Client: What is the target, and where does the binder sit?

Consultant: It is an agglutinin domain-containing protein from a hybrid pear, Pyrus ussuriensis x Pyrus communis, possibly just one domain of it. The site combines strands, which carry hydrophobic side chains, with neighbouring loops.

Client: Here is the target: MATTLSSPFKWKSNNKRYLRLHGGEIRNQDGILEFTREDSSLIFTKEISQNYSECVNQIEWFHKHSEANCYLKVEQKEEGWLIVATAHTPNDDKDDENCTLFTPEKPDIVKPNTFRIRHAQNNLYLRPQKLEQYGLDAALCAVSSKPDDTGEVDVFTITGS

And the starting minibinder, 63 residues long: NDEDDVEDMIEALIIKDEIIRLQRELKKSTDPKERERLEKKLEAAQRYFRELARKIIRRRRRR

Predicted starting complex, target first:
Amino acid sequence: MATTLSSPFKWKSNNKRYLRLHGGEIRNQDGILEFTREDSSLIFTKEISQNYSECVNQIEWFHKHSEANCYLKVEQKEEGWLIVATAHTPNDDKDDENCTLFTPEKPDIVKPNTFRIRHAQNNLYLRPQKLEQYGLDAALCAVSSKPDDTGEVDVFTITGS
Amino acid sequence: NDEDDVEDMIEALIIKDEIIRLQRELKKSTDPKERERLEKKLEAAQRYFRELARKIIRRRRRR
């Protein structure tokens, strides 16, 4: 069941970089995202999905890039799972690699609007990652099955301000 | 404004879900070190939830 609750936001890494479409313009062909120093507008929207089945009290959401008008999904690459803004419709099937659901999780130190985020299909934690093959210093990727307790590189700030 | 209220409500839902998850994990755990870690995390989440709830109520009553 689709959620009725949504909120625009900025997506920041733990080293104060902002998630934006690579290249600075909306290009729907590859939808590649990169963390940069340039402050972003409120260009993402999270849309809450709540599932009451066997997965009790689990909050999940969709991430939508407002300018691309596309939901975020994973795309398999040689180096792992890259997050791209290329899904034109939401997909809540957690058995489908094209699933557009993500699971927010609070880090050990509870702070406002800070989360680790897993892709709902593969349960891998998202983090910035250098992809030298593509010339990307800090792409958004689904990488680890375990949280990064030491570096907290997988901790993001998701805020409307 | 309405967007701040929505953002705070989404935050509250996520914290409530985390509290429930921590309570469930604590019920299963028998390792004293893991139990202590979970109890500290649960206390912090509950404290934050109460503060967030007060913020939401105060904002709605301010007229």

Consultant: Its first helix makes most of the contacts, with Ile10 and Ile14 on the target's strands, while its second helix touches the target loop around Asp108. All structures and binding effects here are presumably reasonable guesses from computation, not measurements.

Client: What is your verdict on mutating the binder's Glu11 to Gly: a help, a hindrance, or neither?

Consultant: A predicted hindrance. Glu11 forms a salt bridge with target Lys106 and a hydrogen bond to the backbone of target Asn113. Glycine has no side chain for either and tends to loosen helices, which may explain why no reliable pose emerges. The starting design remains the template, meaning the best so far, on which each new design is built.

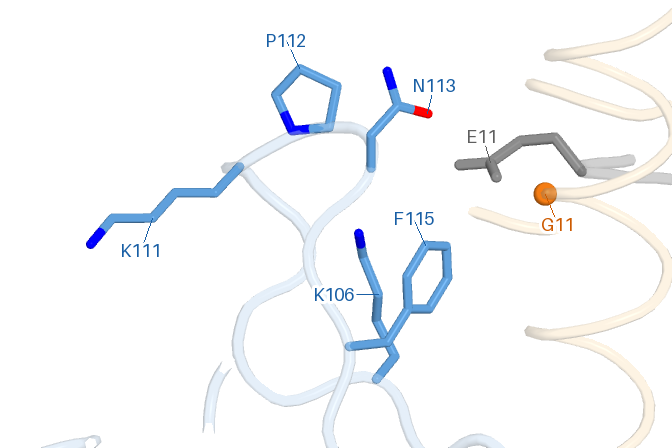
Glu11 to Gly near target Lys106 and Asn113, with the old side chain gray, the new one orange and target residues blue. Only one of the repeated predictions is pictured each time, with dashes for its possible hydrogen bonds; the text counts only contacts that most of the models share.

Client: How does Glu18 to Asp affect the thermodynamic favourability of binding?

Consultant: It is predicted to be about the same. Glu18 rests against target Lys106, and aspartate keeps the charge on a shorter side chain. Its placement is uncertain, though, so contacts cannot explain the tie. The template stays.

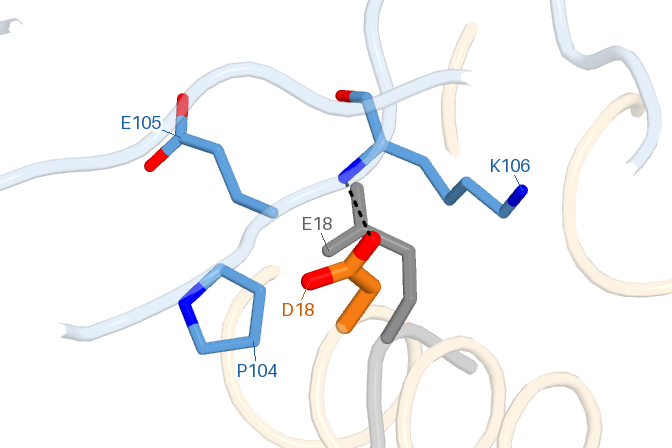
Glu18 to Asp beside target Pro104, Glu105 and Lys106.

Client: Is the Lys41 to Asn variant predicted to bind more strongly?

Consultant: No, it appears comparable. Lys41, on the second helix, packs against target Asp108 and forms a salt bridge with it, whereas asparagine only grazes target Ile109. The binder's Tyr48 leaves target Pro112, but its Ile15, Glu18 and Ala45 gain packing on target Ile109, perhaps compensating. Lys41 is retained.

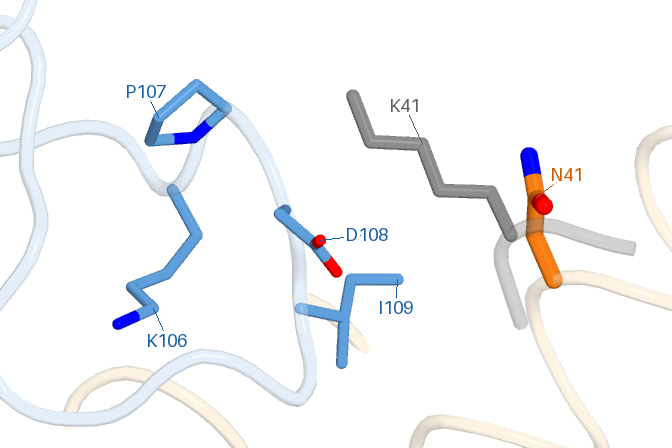
Lys41 to Asn near target Asp108 and Ile109.

Client: What is the expected outcome of Glu7 to His with Arg24 to Met?

Consultant: Binding is expected to be largely unchanged. Glu7 hydrogen-bonds to the backbone of target Gly160; histidine bonds to the backbone of target Pro8 instead and lies against target Thr159 and Gly160. Arg24 only brushes target Val56 and Asn57, and methionine makes no lasting contact. This looks like an even trade, and neither mutation is kept.

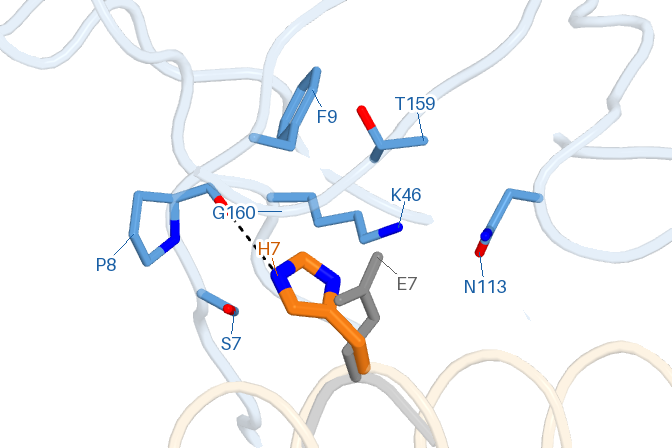
Glu7 to His among target Pro8, Thr159 and Gly160.

Client: Suppose Ile15 to Val were introduced. What would happen?

Consultant: Predicted binding would improve. Ile15 packs against target Lys106, while valine, a carbon smaller, meets target Ile109, a natural hydrophobic partner. The binder's Glu11 also gains packing on target Pro112, so the smaller residue may let this loop sit more snugly. This design becomes the template.

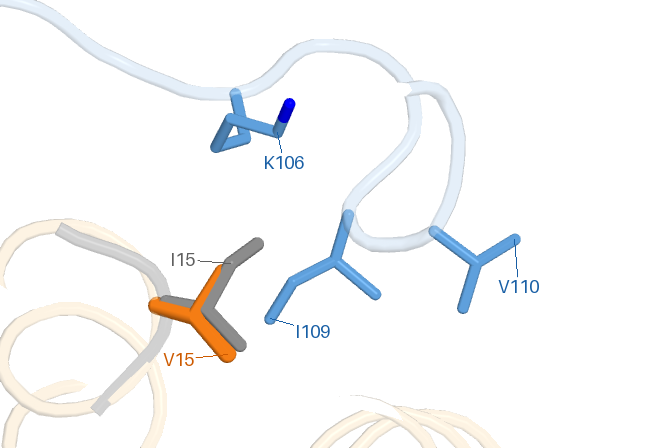
Ile15 to Val beside target Lys106 and Ile109.

Client: Does Glu7 to Ser with Glu11 to Val strengthen the binder's hold?

Consultant: No, modelled binding gets far weaker. In the template, Glu7 hydrogen-bonds to target Asn113 and Gly160, while Glu11 engages target Lys106, Pro112 and Asn113. Serine has little reach, valine has no polar group, and no dependable pose remains. Losing Glu11 fits the glycine result, but either mutation could contribute. Both are dropped.

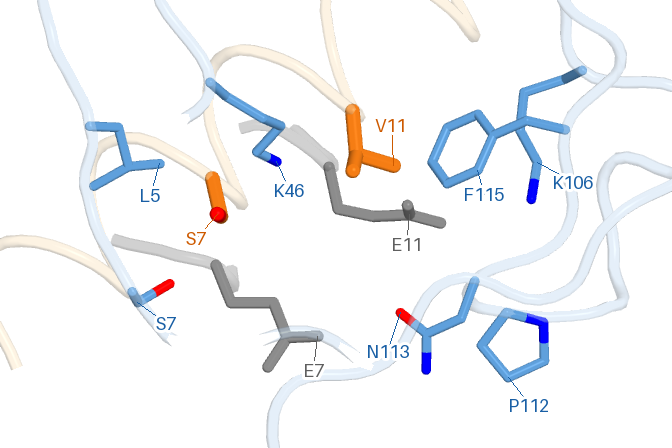
Glu7 to Ser and Glu11 to Val near target Lys106, Pro112 and Asn113.

Client: Would Ile14 to Val help, hinder, or neither?

Consultant: It is predicted to help. Ile14 touches target Ile59, Trp61, Pro104, Lys106 and Phe115. Valine gives up Ile59 and Trp61 but keeps the rest, and the binder's Val6 picks up target Ser7. Perhaps a smaller hydrophobic residue seats the helix better, though the contacts alone do not show why. Val14 joins Val15 in the template.

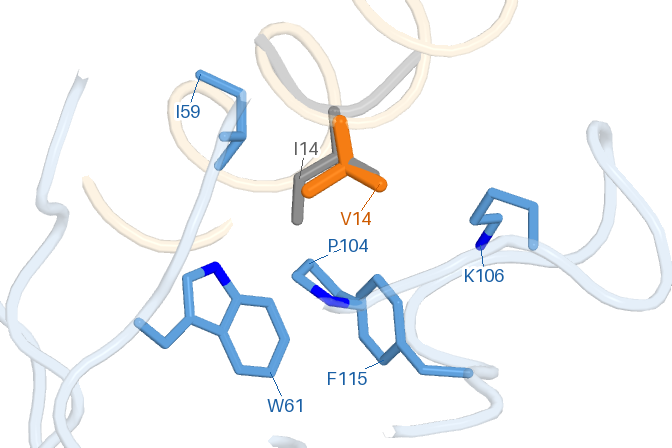
Ile14 to Val among target Ile59, Trp61, Pro104 and Phe115.

Client: How do Leu13 to Val and Asp17 to Pro together affect the favourability of binding?

Consultant: It goes down in the prediction. Valine keeps Leu13's contact with target Ile59, but proline trades Asp17's packing on target Gln58 and Ile59 for Asn57, and the binder's Ile10 loses target Ile48. Proline lacks the backbone NH that a helix relies on, making it a plausible cause, although the mutations are not separated. The template stands.

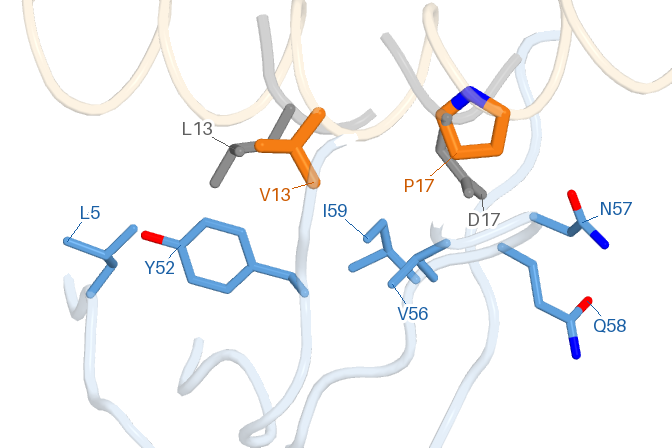
Leu13 to Val and Asp17 to Pro near target Asn57, Gln58 and Ile59.

Client: Is the variant with Glu7 to Lys and Tyr48 to Glu predicted to bind more strongly?

Consultant: No, it appears to bind far more weakly. Here Glu7 rests on target Thr159, and Tyr48 covers target Ile109 and Val110. One mutation reverses a charge and the other puts an acid where a ring meets hydrophobic residues. Either might explain the lack of a credible pose, and neither is kept.

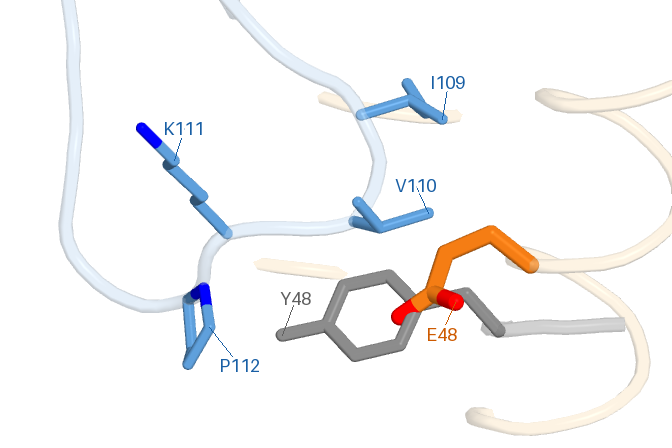
Tyr48 to Glu beside target Ile109, Val110 and Pro112.

Client: What is the expected outcome of Glu18 to Pro with Tyr48 to Met?

Consultant: Greatly diminished binding is expected. Both original residues lean on target Ile109, with Tyr48 also on target Val110, and the variant has no trustworthy placement. Proline may distort the first helix, and methionine lacks tyrosine's flat ring, but their shares are unknown. The template is unchanged.

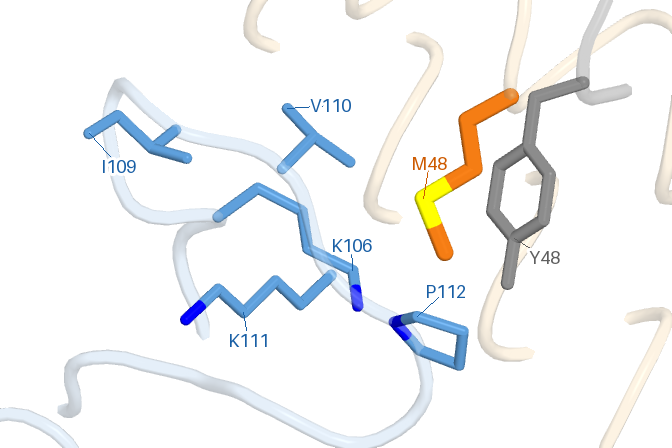
Tyr48 to Met beside target Ile109 and Val110.

Client: Suppose Glu11 to Asp were introduced. What then?

Consultant: Probably little change in predicted binding. Aspartate keeps the salt bridge to target Lys106 and the hydrogen bond to target Asn113, but loses the packing on target Pro112. Preserving those polar links may be why it is tolerated here, unlike glycine. Glu11 stays.

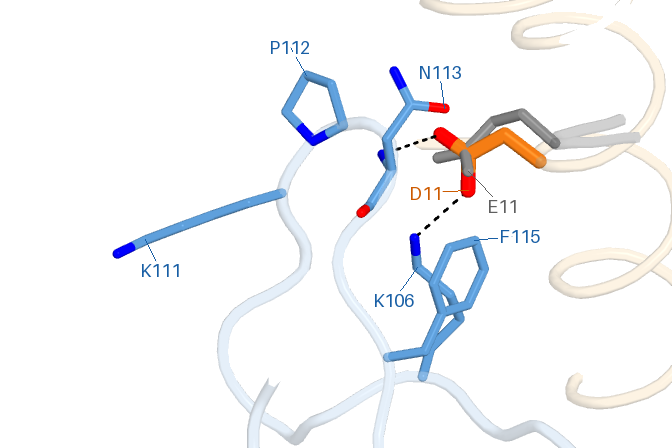
Glu11 to Asp near target Lys106, Pro112 and Asn113.

Client: Does Glu18 to Asp strengthen the hold of the current template?

Consultant: No, modelled binding stays roughly where it was. Glu18 packs on target Ile109; aspartate instead meets target Glu105 and Lys106, hydrogen-bonding to the latter's backbone. The binder's Lys41 gains a salt bridge to target Asp108, but its Ala45 and Tyr48 leave target Ile109. Gains and losses seem to cancel, and Glu18 remains.

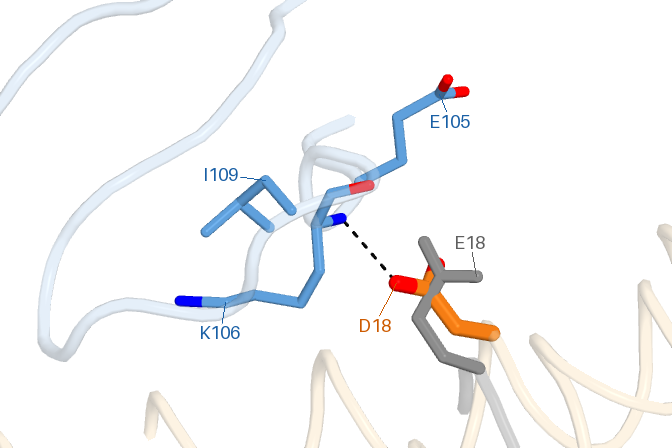
Glu18 to Asp beside target Glu105, Lys106 and Ile109.

Client: What is your verdict on Glu11 to Gln with Glu18 to Pro?

Consultant: A large predicted hindrance, with no reliable pose. Glutamine lacks the charge for Glu11's salt bridge to target Lys106, and proline may bend the helix where Glu18 meets target Ile109. Both designs with Pro18 fare badly, but each carries another mutation, so the blame is unsettled. Neither mutation is adopted.

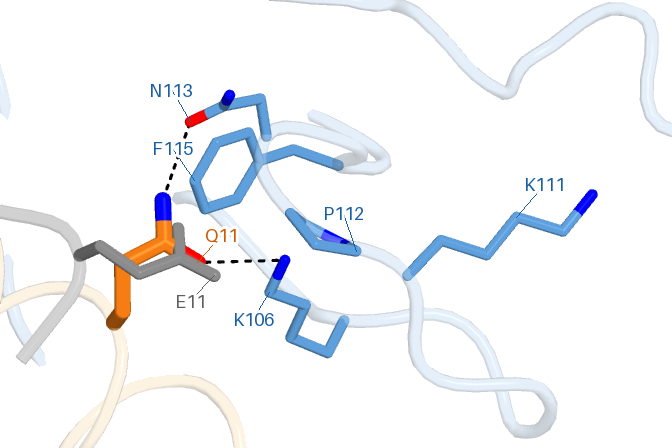
Glu11 to Gln near target Lys106 and Asn113.

Client: How is the favourability of binding affected by Val6 to Asp with Ile10 to Thr?

Consultant: It is predicted to rise sharply. Val6 merely rests on target Ser7, whereas aspartate packs on target Leu5 and Ser7 and hydrogen-bonds to the backbone of target Ser6 and Ser7 and to the Ser7 side chain. Ile10 packs on target Lys46, Ile48 and Trp61; threonine hydrogen-bonds to that lysine while packing on target Ile48 and Phe115.

The binder's Asp2 and Glu3 also reach target Ser7, although its Leu13 and Asp17 leave target Ile59. Giving the target's polar groups partners plausibly anchors the start of the helix, but the credit belongs to the pair. Both enter the template.

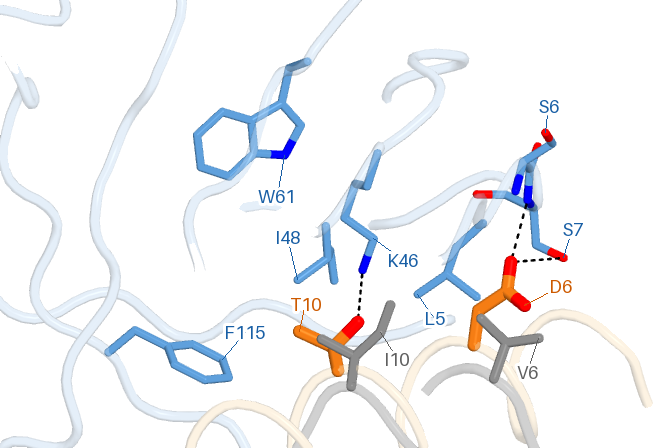
Val6 to Asp and Ile10 to Thr near target Ser6, Ser7, Lys46 and Ile48.

Client: On this template, is the Glu11 to Asp variant predicted to bind more strongly?

Consultant: No, it appears to bind more weakly. Aspartate retains the contacts with target Lys106, Pro112 and Asn113, but the binder's Glu3 leaves target Ser7 and Gly160, and its Asp6 loses the bond to target Ser6. The shorter side chain may shift the helix, a movement that costs little on the earlier template but disturbs the new anchor. Glu11 is kept.

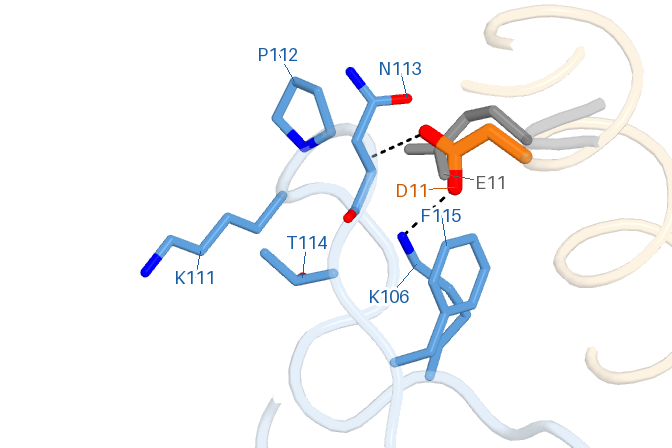
Glu11 to Asp among target Lys106, Pro112, Asn113 and Phe115.

Client: What is the expected outcome of Lys16 to Arg?

Consultant: Much weaker binding is expected. Lys16 has no stable target contact, and arginine only skims target Gln50, Asn57 and Ile59. Despite some new packing elsewhere, the binder's Asp2 and Asp6 lose hydrogen bonds to target Ser7 and Ser6 respectively. The anchor again seems disturbed, though the contacts do not fully explain so large a drop. Lys16 stays.

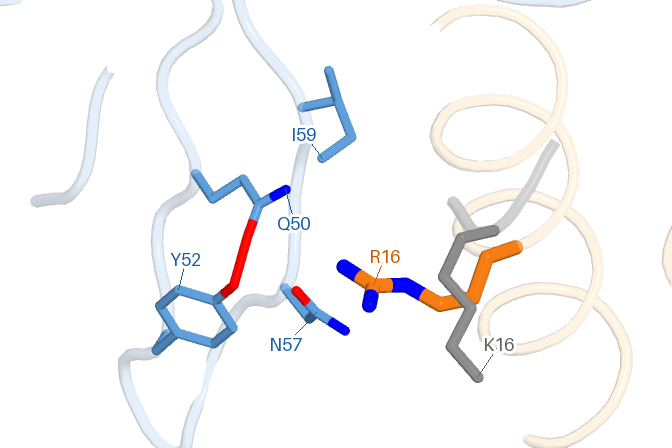
Lys16 to Arg near target Gln50, Asn57 and Ile59.

Client: Which design is best overall?

Consultant: The one combining Val6 to Asp, Ile10 to Thr, Ile14 to Val and Ile15 to Val. It is predicted to bind far better than the start, with a confidently modelled interface.

Its sequence is: NDEDDDEDMTEALVVKDEIIRLQRELKKSTDPKERERLEKKLEAAQRYFRELARKIIRRRRRR

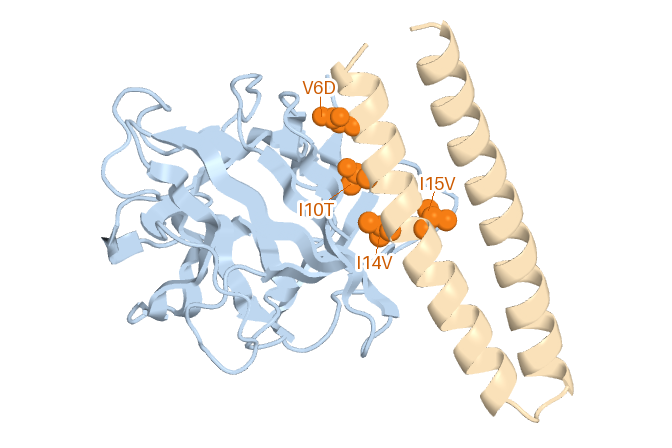
The final complex, with the target pale blue, the binder pale orange and the side chains that differ from the start as orange spheres.

Client: So what does this target want from a binder?

Consultant: The predictions favor an unbroken first helix with polar anchors beside compact hydrophobic residues. On the binder, they favor Asp6 and Thr10 together, bonding to target Ser6, Ser7 and Lys46, and a glutamate at 11 to reach target Lys106 and Asn113. At 14 and 15, valine is preferred to isoleucine, packing on target Pro104, Phe115 and Ile109. The binder's Glu7 and Asp17 add hydrogen bonds, to target Asn113 and Asn57 respectively, while position 18 accepts either acid and the Lys41 salt bridge appears dispensable.

The predictions argue against removing the charge at binder position 11, shortening that residue once Asp6 and Thr10 are present, or placing arginine at 16. They also caution against proline at 17 or 18, serine or lysine at 7, and replacing Tyr48, although that evidence comes only from paired mutations.